Reading a nanobody interface, edit by edit

An arginine in a loop of our target, a DUF6960 family protein from Eubacteriales, sits against three acidic side chains of the starting nanobody. We work from computed structures, so every effect on binding is a prediction rather than a measurement.

Target sequence: MSYINTWGVYQAFQGIDDDMIDIDDRMNFFGMIPNGKIFECVNAGENLTLRYGDKEFRVNPQLYKVVNEPKYKIGDKVNIISKSKIVKITDINWHIKENTPFYFVQEDGKKSTRRYYESELEKLDEL

Starting nanobody: QVQLVESGGSLVQPGGSLRLSCAASGRTSIIVIVGWFRQAPGKEREFVAAIIWINGETNYADSAKGRFTLSRDNTKNTVYLQMNSLKPDDTAVYYCAAARYYYGIPEEEDYDYWGQGTQVTVSS

Co-folded model of the target and the binder:
């Protein structure tokens, strides 16, 4: 079973799961606070390479759990349906209780303080 | 399992100060963020402040900014909420809560572990 081109969560805790993260990536991975983020798996061997925006991390497959592919990706420009406003996706998160992606966006030059779910957003060229 | 016990709630005069503690026990290594919430009589529970376990970064509700300070003990198992310049509107039961996930913005639904609460009363 190959994890390449899957999307997943990686629930790891500093002080417990340190050995699960490649030593060169360990500080940066825990520092970004991975708990709740959706990663793209872009390479798979003995370790996985997980991507989040412009960052990549090599991790042990053991803690990787595949989730549904998020409809939108970091950097995508989308329309907030209720506001008729074009924004940019900055974060992609997995709602563990609802089993669905949700997003933070850059709105009016700032990261939003509000979650957006997929039903609240639409692609700019969705025709 | 994570257990949280709040302490330090008391009756204080307006303009006074109070320090709340939240002691965590059990599997504390899985805590990512600790938050304080409060519920005044007849009101919905509201966010007060949160601290990220690993890096100490804090977020405050507008009602708390400039008056309340959230910090973590060097022992890593206790969080303190220092409340200064207390007002009657701060009267509430204060709850400590912990979450295993960090989504950038504190939402009550993200917290799986809750203390029993500690009463703060600000009255002359």
């Amino acid at each position: 079973m190959s994890y390449i081109n899957t999307w997943g969560v990686y629930q790891a805790f500093q002080g417990i799961d340190d050995d699960m993260i490649d030593i060169d990536d360990r500080m940066n991975f825990f520092g970004m606070i991975p708990n709740g983020k959706i990663f793209e798996c872009v390479n798979a061997g003995e370790n996985l390479t997980l991507r989040y925006g412009d960052k990549e991390f090599r991790v042990n497959p053991q803690l990787y759990k595949v989730v549904n592919e998020p409809k939108y990706k970091i950097g995508d420009k989308v329309n907030i349906i209720s506001k008729s406003k074009i924004v940019k996706i900055t974060d992609i998160n997995w709602h563990i209780k609802e089993n669905t992606p949700f997003y933070f966006v850059q709105e009016d030059g700032k990261k939003s303080t509000r979650r957006y779910y997929e039903s609240e957003l639409e692609k700019l060229d969705e025709l | 399992q994570v257990q949280l016990v709040e302490s330090g709630g008391s009756l204080v005069q307006p303009g006074g100060s109070l320090r709340l503690s939240c002691a965590a026990s059990g599997r504390t290594s899985i805590i990512v963020i600790v938050g304080w919430f409060r519920q005044a009589p007849g009101k919905e529970r509201e966010f007060v402040a949160a601290i990220i376990w690993i890096n100490g970064e804090t977020n405050y509700a507008d009602s708390a900014k400039g008056r309340f300070t959230l910090s973590r003990d060097n022992t890593k198992n206790t969080v303190y909420l220092q409340m200064n310049s207390l007002k009657p509107d701060d009267t509430a039961v204060y709850y400590c809560a912990a979450a295993r996930y960090y989504y950038g913005i504190p939402e009550e639904e993200d917290y799986d572990y809750w203390g029993q609460g500690t009463q703060v009363t600000v009255s002359s």

Numbering runs sequentially along each chain, without an antibody scheme. That arginine is target Arg115, met by Glu107, Glu109 and Asp110 of the binder's CDR3 loop. CDR1 and CDR2 lie against a largely hydrophobic patch including target Phe13, Phe30 and Ile33. Every edit is to the binder, and each mutant is built on and compared with the current lead, initially this starting design.

What happens with Ile54Tyr + Ile105Thr + Glu107Pro? The modelled interface deteriorates sharply. Ile54 lay against target Gln14 and Phe30, Ile105 against target Phe104 and Thr113, and Glu107 against target Arg115. The mutant cannot be placed reliably, so we cannot say which change matters.

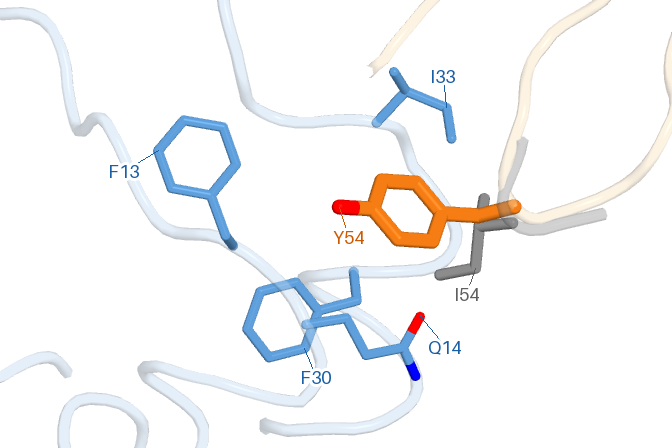
Ile54Tyr beside target Phe13, Gln14, Phe30 and Ile33, with the old side chain gray, the new one orange and target residues blue. Each close-up shows one of several predicted models, with close polar atoms joined by dashes; a bond that most other predictions lack is treated as absent in the text.

How about Arg100Asn + Pro106Ile + Glu107Arg? This is a predicted gain, and it becomes the current lead. Asn100 keeps the backbone hydrogen bond to target Gln11 and adds contact with Phe13, perhaps because a compact side chain fits there. Binder Tyr103 gains a hydrogen bond to the target Ile96 backbone. Position 106 makes no lasting contact, and Arg107 rests against target Arg115 despite their like charges.

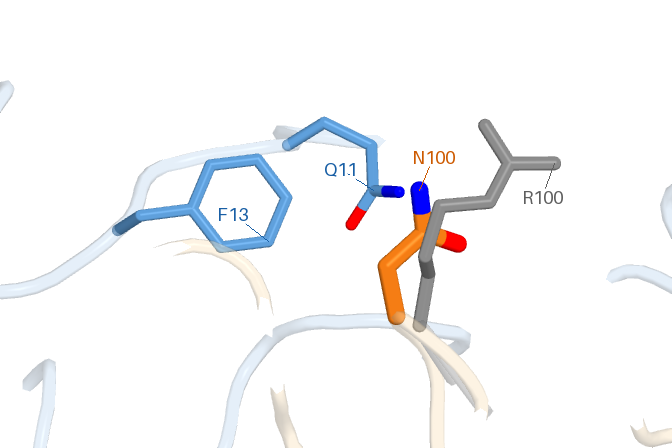
Arg100Asn with target Gln11 and Phe13.

Where does Val32Tyr + Ile105Leu + Glu109Tyr take us? To a large predicted loss, with no dependable binding geometry. Ile105 and Glu109 only grazed the target, whereas Val32 in CDR1 sat against target Phe13 and Asn35, where a ring may be too bulky.

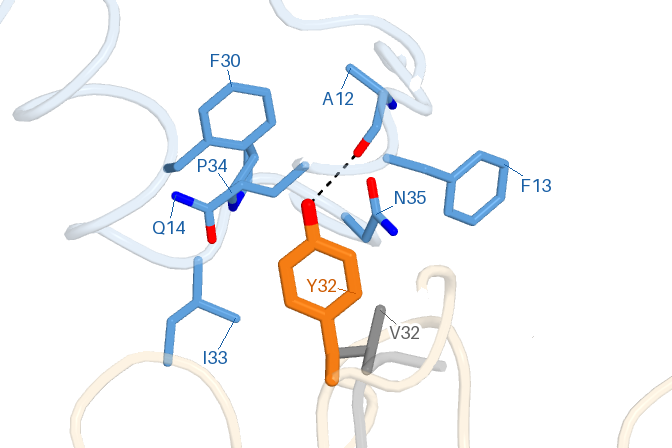
Val32Tyr with target Phe13, Asn35 and neighbours.

What of Ile54Tyr + Ile105Tyr + Glu108Pro? The modelled interface improves, and all three edits carry forward. Tyr54 keeps contact with target Gln14 but not Phe30, Tyr105 just brushes target Thr113, and position 108 still has no stable partner. These contacts do not explain the gain. Notice that Ile54Tyr also appeared in the first mutant: an edit's companions matter.

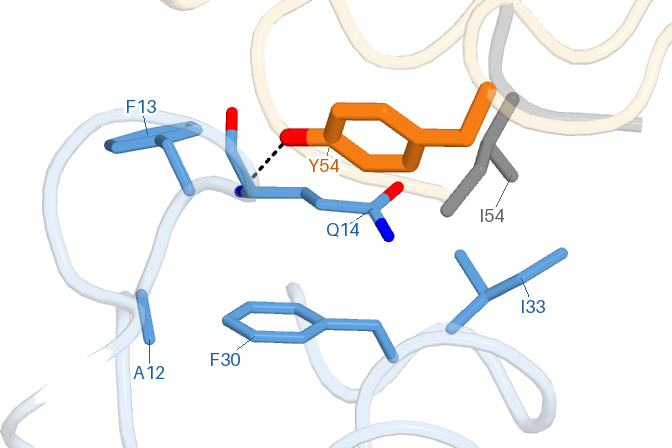
Ile54Tyr with target Ala12, Phe13, Gln14, Phe30 and Ile33.

What follows from Asn100Arg + Tyr101Asn + Ile106Pro? The combination is predicted to be damaging. Asn101 adds hydrogen bonds to target Gln11 and the Gly36 backbone, but Arg100 loses its own to Gln11, and Pro106 draws back from target Thr113. Binder Tyr103 loses its bond to target Ile96, and binder Asp112 its salt bridge to target Lys97. New hydrogen bonds may not repay those given up.

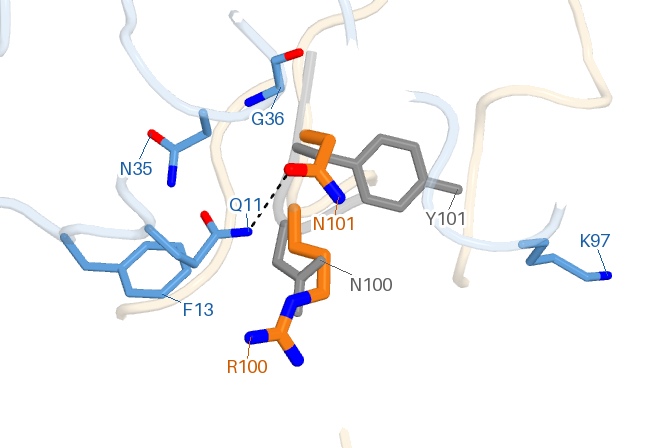
Tyr101Asn and Asn100Arg with target Gln11, Phe13, Asn35, Gly36 and Lys97.

How does Ile52Val + Glu109Gln + Asp110Gly fare? The predicted loss is severe, and no trustworthy complex emerges. Valine shortens the side chain lying against target Ile33, glutamine neutralizes a marginal contact with target Lys97, and glycine removes the charge paired with target Arg115. Any of these could contribute.

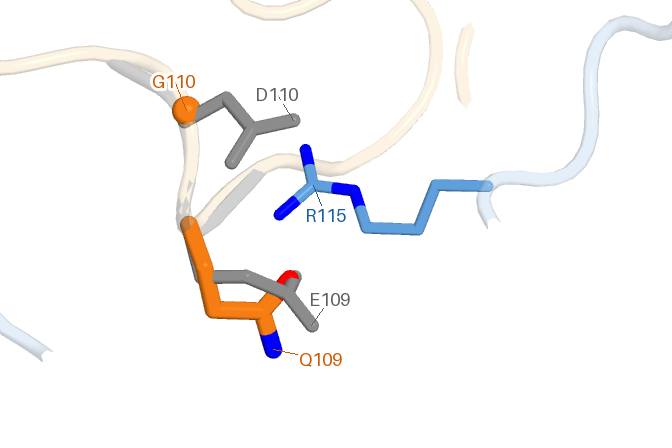
Glu109Gln and Asp110Gly, laid onto the earlier design's pose, with target Arg115.

And Ile52Val + Tyr103Val + Asp110Glu? The modelled interface deteriorates greatly, leaving the binder's position uncertain. Besides shortening residue 52 and lengthening the acid facing target Arg115, this replaces Tyr103, which lay against target Gly36, Trp94, His95 and Phe102 and hydrogen-bonded to the Trp94 and Ile96 backbone. Valine offers neither its ring nor its hydroxyl.

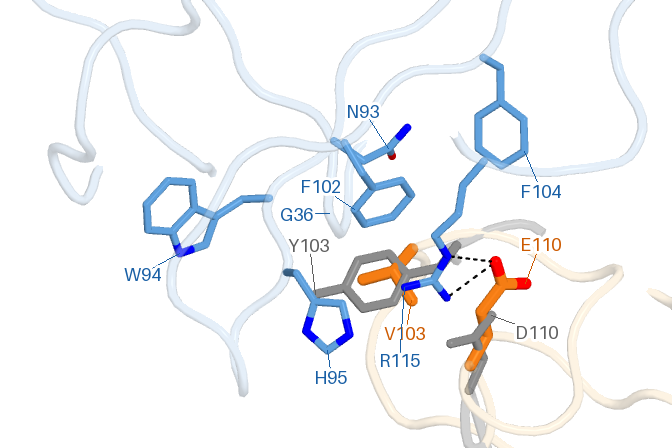
Tyr103Val and Asp110Glu with target Trp94, His95, Phe102, Arg115 and neighbours.

What comes of Ile52Leu + Glu109Asp? The pair is predicted to be advantageous and gives us a new current lead. Leu52 still meets target Ile33, while Asp109 gives up a faint contact with target Lys97. Nearby in CDR2, Tyr54 now reaches target Phe13 and Ile33, and Asn55 hydrogen-bonds to the target Gly31 backbone. Leucine's different branching may let the loop settle, though neither edit is tested alone.

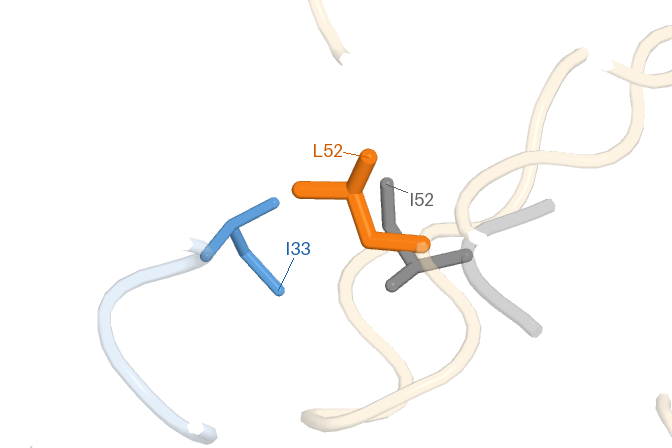
Ile52Leu with target Ile33.

What does Tyr103Glu + Ile106His + Arg107Asp do? It brings a heavy predicted loss, and the binder shifts. Glu103 keeps none of the tyrosine's contacts, His106 only skims target Thr113, and Asp107 fails to engage target Arg115 despite its opposite charge. Even CDR1 and CDR2 lose contacts, suggesting that Tyr103 helps hold the whole arrangement.

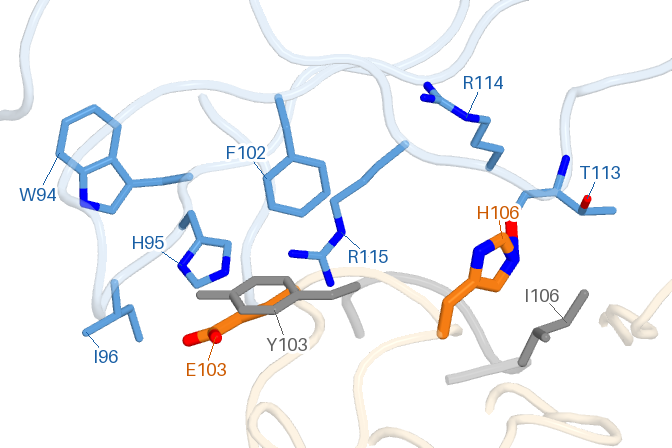
Tyr103Glu and Ile106His with target Trp94, His95, Ile96, Phe102, Thr113 and neighbours.

What would you expect from Ile30Tyr + Gly104Arg? It is predicted to be highly damaging. Tyr30 keeps target Phe13 and adds Ile16, and Arg104, where glycine hardly met the target, forms a salt bridge to target Asp91 and contacts Phe104 and Lys111. But binder Tyr54 loses target Phe13, and binder Asn55 loses target Gly31. The added bulk may pry CDR2 away.

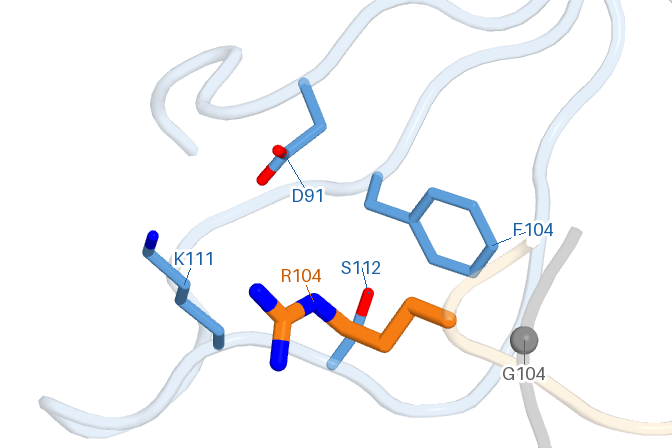
Gly104Arg with target Asp91, Phe104, Lys111 and Ser112.

How does the interface respond to Val32Phe + Leu52Ile + Asp110Leu? It deteriorates markedly in the model, with no credible placement. A ring again replaces the valine beside target Phe13 and Asn35, isoleucine returns beside target Ile33, and leucine cannot form Asp110's salt bridge to target Arg115. Their shares cannot be separated.

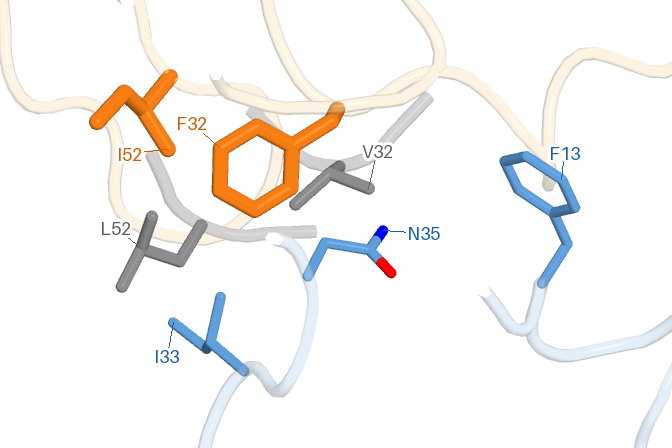
Val32Phe and Leu52Ile with target Phe13, Ile33 and Asn35.

What about Tyr54Lys + Ile106Ser? A large loss is predicted. Tyr54 spanned target Phe13, Gln14, Phe30 and Ile33 and hydrogen-bonded to the Gln14 backbone; lysine keeps only Ile33. Ser106 lets go of target Thr113, and binder Asn55 of target Gly31. A flexible, charged chain seems a poor substitute for a ring on this hydrophobic patch.

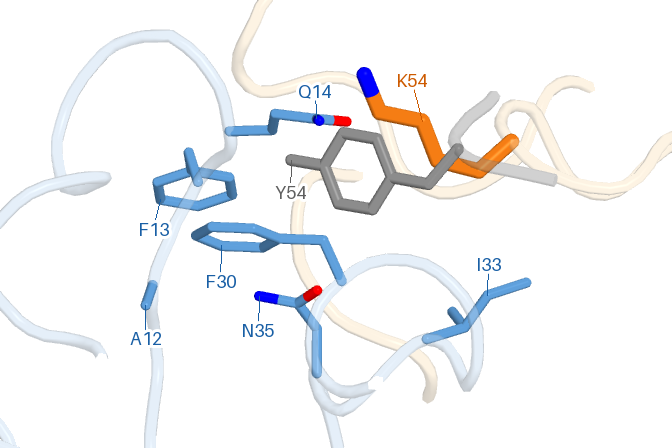
Tyr54Lys with target Phe13, Gln14, Phe30, Ile33 and neighbours.

Where does Leu52Ile + Trp53Arg + Arg107Glu leave us? The modelled interface deteriorates. Ile52 still meets target Ile33, and Arg53 bonds to the target Gln14 backbone where tryptophan had no lasting contact. Binder Tyr54, however, trades target Phe13 and that Gln14 bond for bonds to Ala12 and Asn35, and binder Asn55 loses its bond to target Gly31. Glu107 does not engage target Arg115.

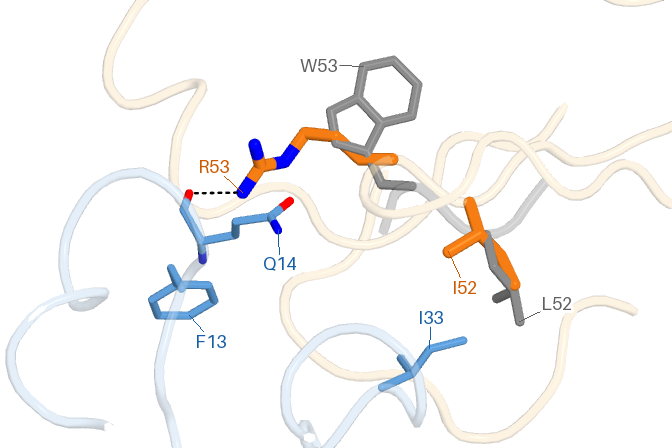
Leu52Ile and Trp53Arg with target Phe13, Gln14 and Ile33.

What is the effect of Val32Pro + Tyr54Thr + Ile106Leu? A steep predicted loss, without a reliable pose. Proline may distort CDR1 beside target Phe13, threonine is probably too small to cover the patch under Tyr54, and leucine reshapes the side chain that met target Thr113.

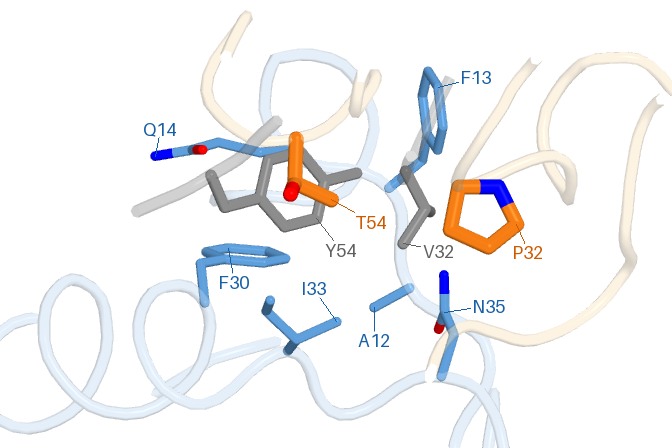
Tyr54Thr and Val32Pro with target Phe13, Gln14, Phe30, Ile33, Asn35 and Ala12.

And Ser29Leu + Tyr105Thr + Arg107Pro? These are predicted to be very damaging, and the docking becomes uncertain. The old side chains met target Ile16, Thr113 and Arg115, respectively. Thr105 and Pro107 also occurred together in the first mutant, which casts suspicion on the pair without isolating either.

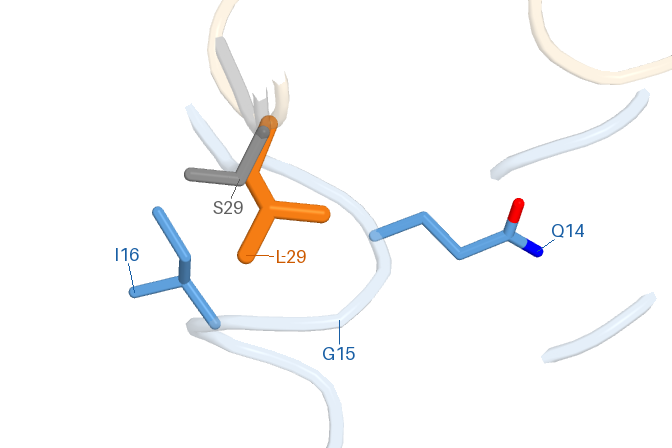
Ser29Leu, laid onto the earlier design's pose, with target Gln14, Gly15 and Ile16.

What do we get from Ser29Met + Asn100Trp + Asp110Glu? The modelled interface deteriorates substantially. Met29 adds target Gly15 to its Ile16 contact, and Glu110 preserves the salt bridge to target Arg115. But Trp100 leaves target Gln11 and Phe13 for Ile96, and binder Tyr102 and Tyr103 lose hydrogen bonds to target Asn93 and Trp94. The large ring may displace CDR3.

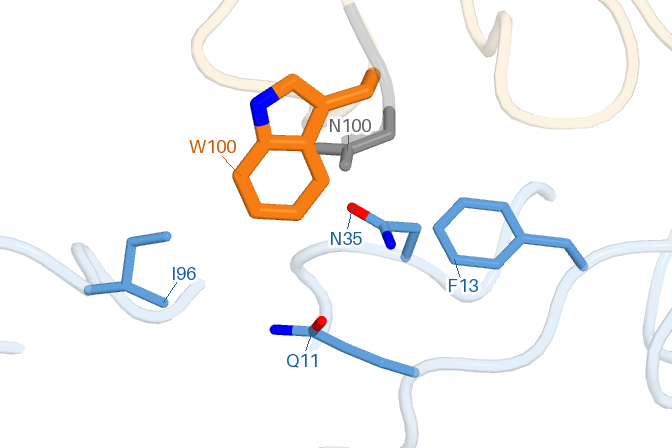
Asn100Trp with target Gln11, Phe13, Asn35 and Ile96.

How does Asn100Lys + Ile106Phe turn out? The predicted loss is large. Phe106 maintains contact with target Thr113, but Lys100 drops the bond to target Gln11 and only grazes Phe13 and Asn35. Binder Val32 and Tyr54 also lose target Phe13. As with arginine and tryptophan, a longer side chain at 100 appears to fit less well than asparagine.

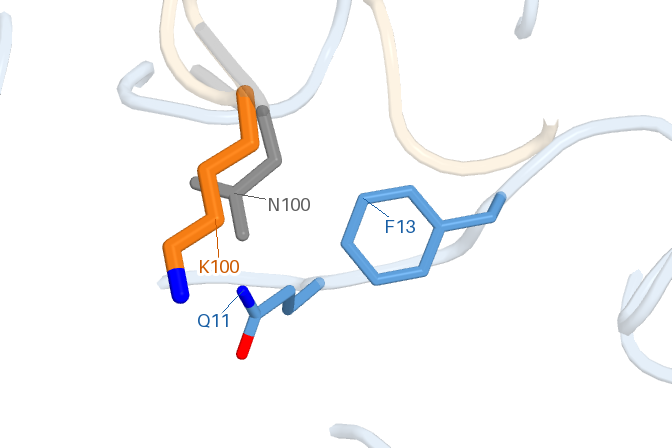
Asn100Lys with target Gln11 and Phe13.

The best design overall therefore carries Ile52Leu + Ile54Tyr + Arg100Asn + Ile105Tyr + Pro106Ile + Glu107Arg + Glu108Pro + Glu109Asp. Its modelled interface is confident and greatly improved over the start.

Final nanobody: QVQLVESGGSLVQPGGSLRLSCAASGRTSIIVIVGWFRQAPGKEREFVAAILWYNGETNYADSAKGRFTLSRDNTKNTVYLQMNSLKPDDTAVYYCAAANYYYGYIRPDDYDYWGQGTQVTVSS

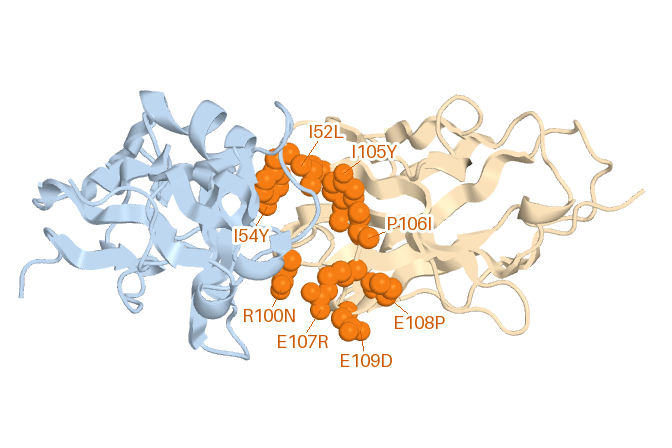
The final complex, with the target pale blue, the binder pale orange and side chains that differ from the start as orange spheres.

So what does this target want? Since edits always came in groups, each preference is an inference. Around target Phe13, Phe30 and Ile33, the predictions favor a small hydrophobic Val32, Leu52, an aromatic Tyr54, Asn55 bonded to the target Gly31 backbone, and a compact Asn100. Along the target strand holding Trp94, they favor Tyr103 for both ring and hydroxyl, with binder Tyr102 bonding to the target Asn35 backbone. Binder Tyr105 and Ile106 cover target Thr113, and an acidic Asp110 pairs with target Arg115, while position 107 need not be acidic.

The predictions argue against rings or proline at binder position 32, long or bulky side chains at 100, and removing the tyrosines at 54 and 103 or the charge at 110. They also disfavor new contacts, even salt bridges, that come at the cost of CDR2's hold around target Phe13 and Gly31.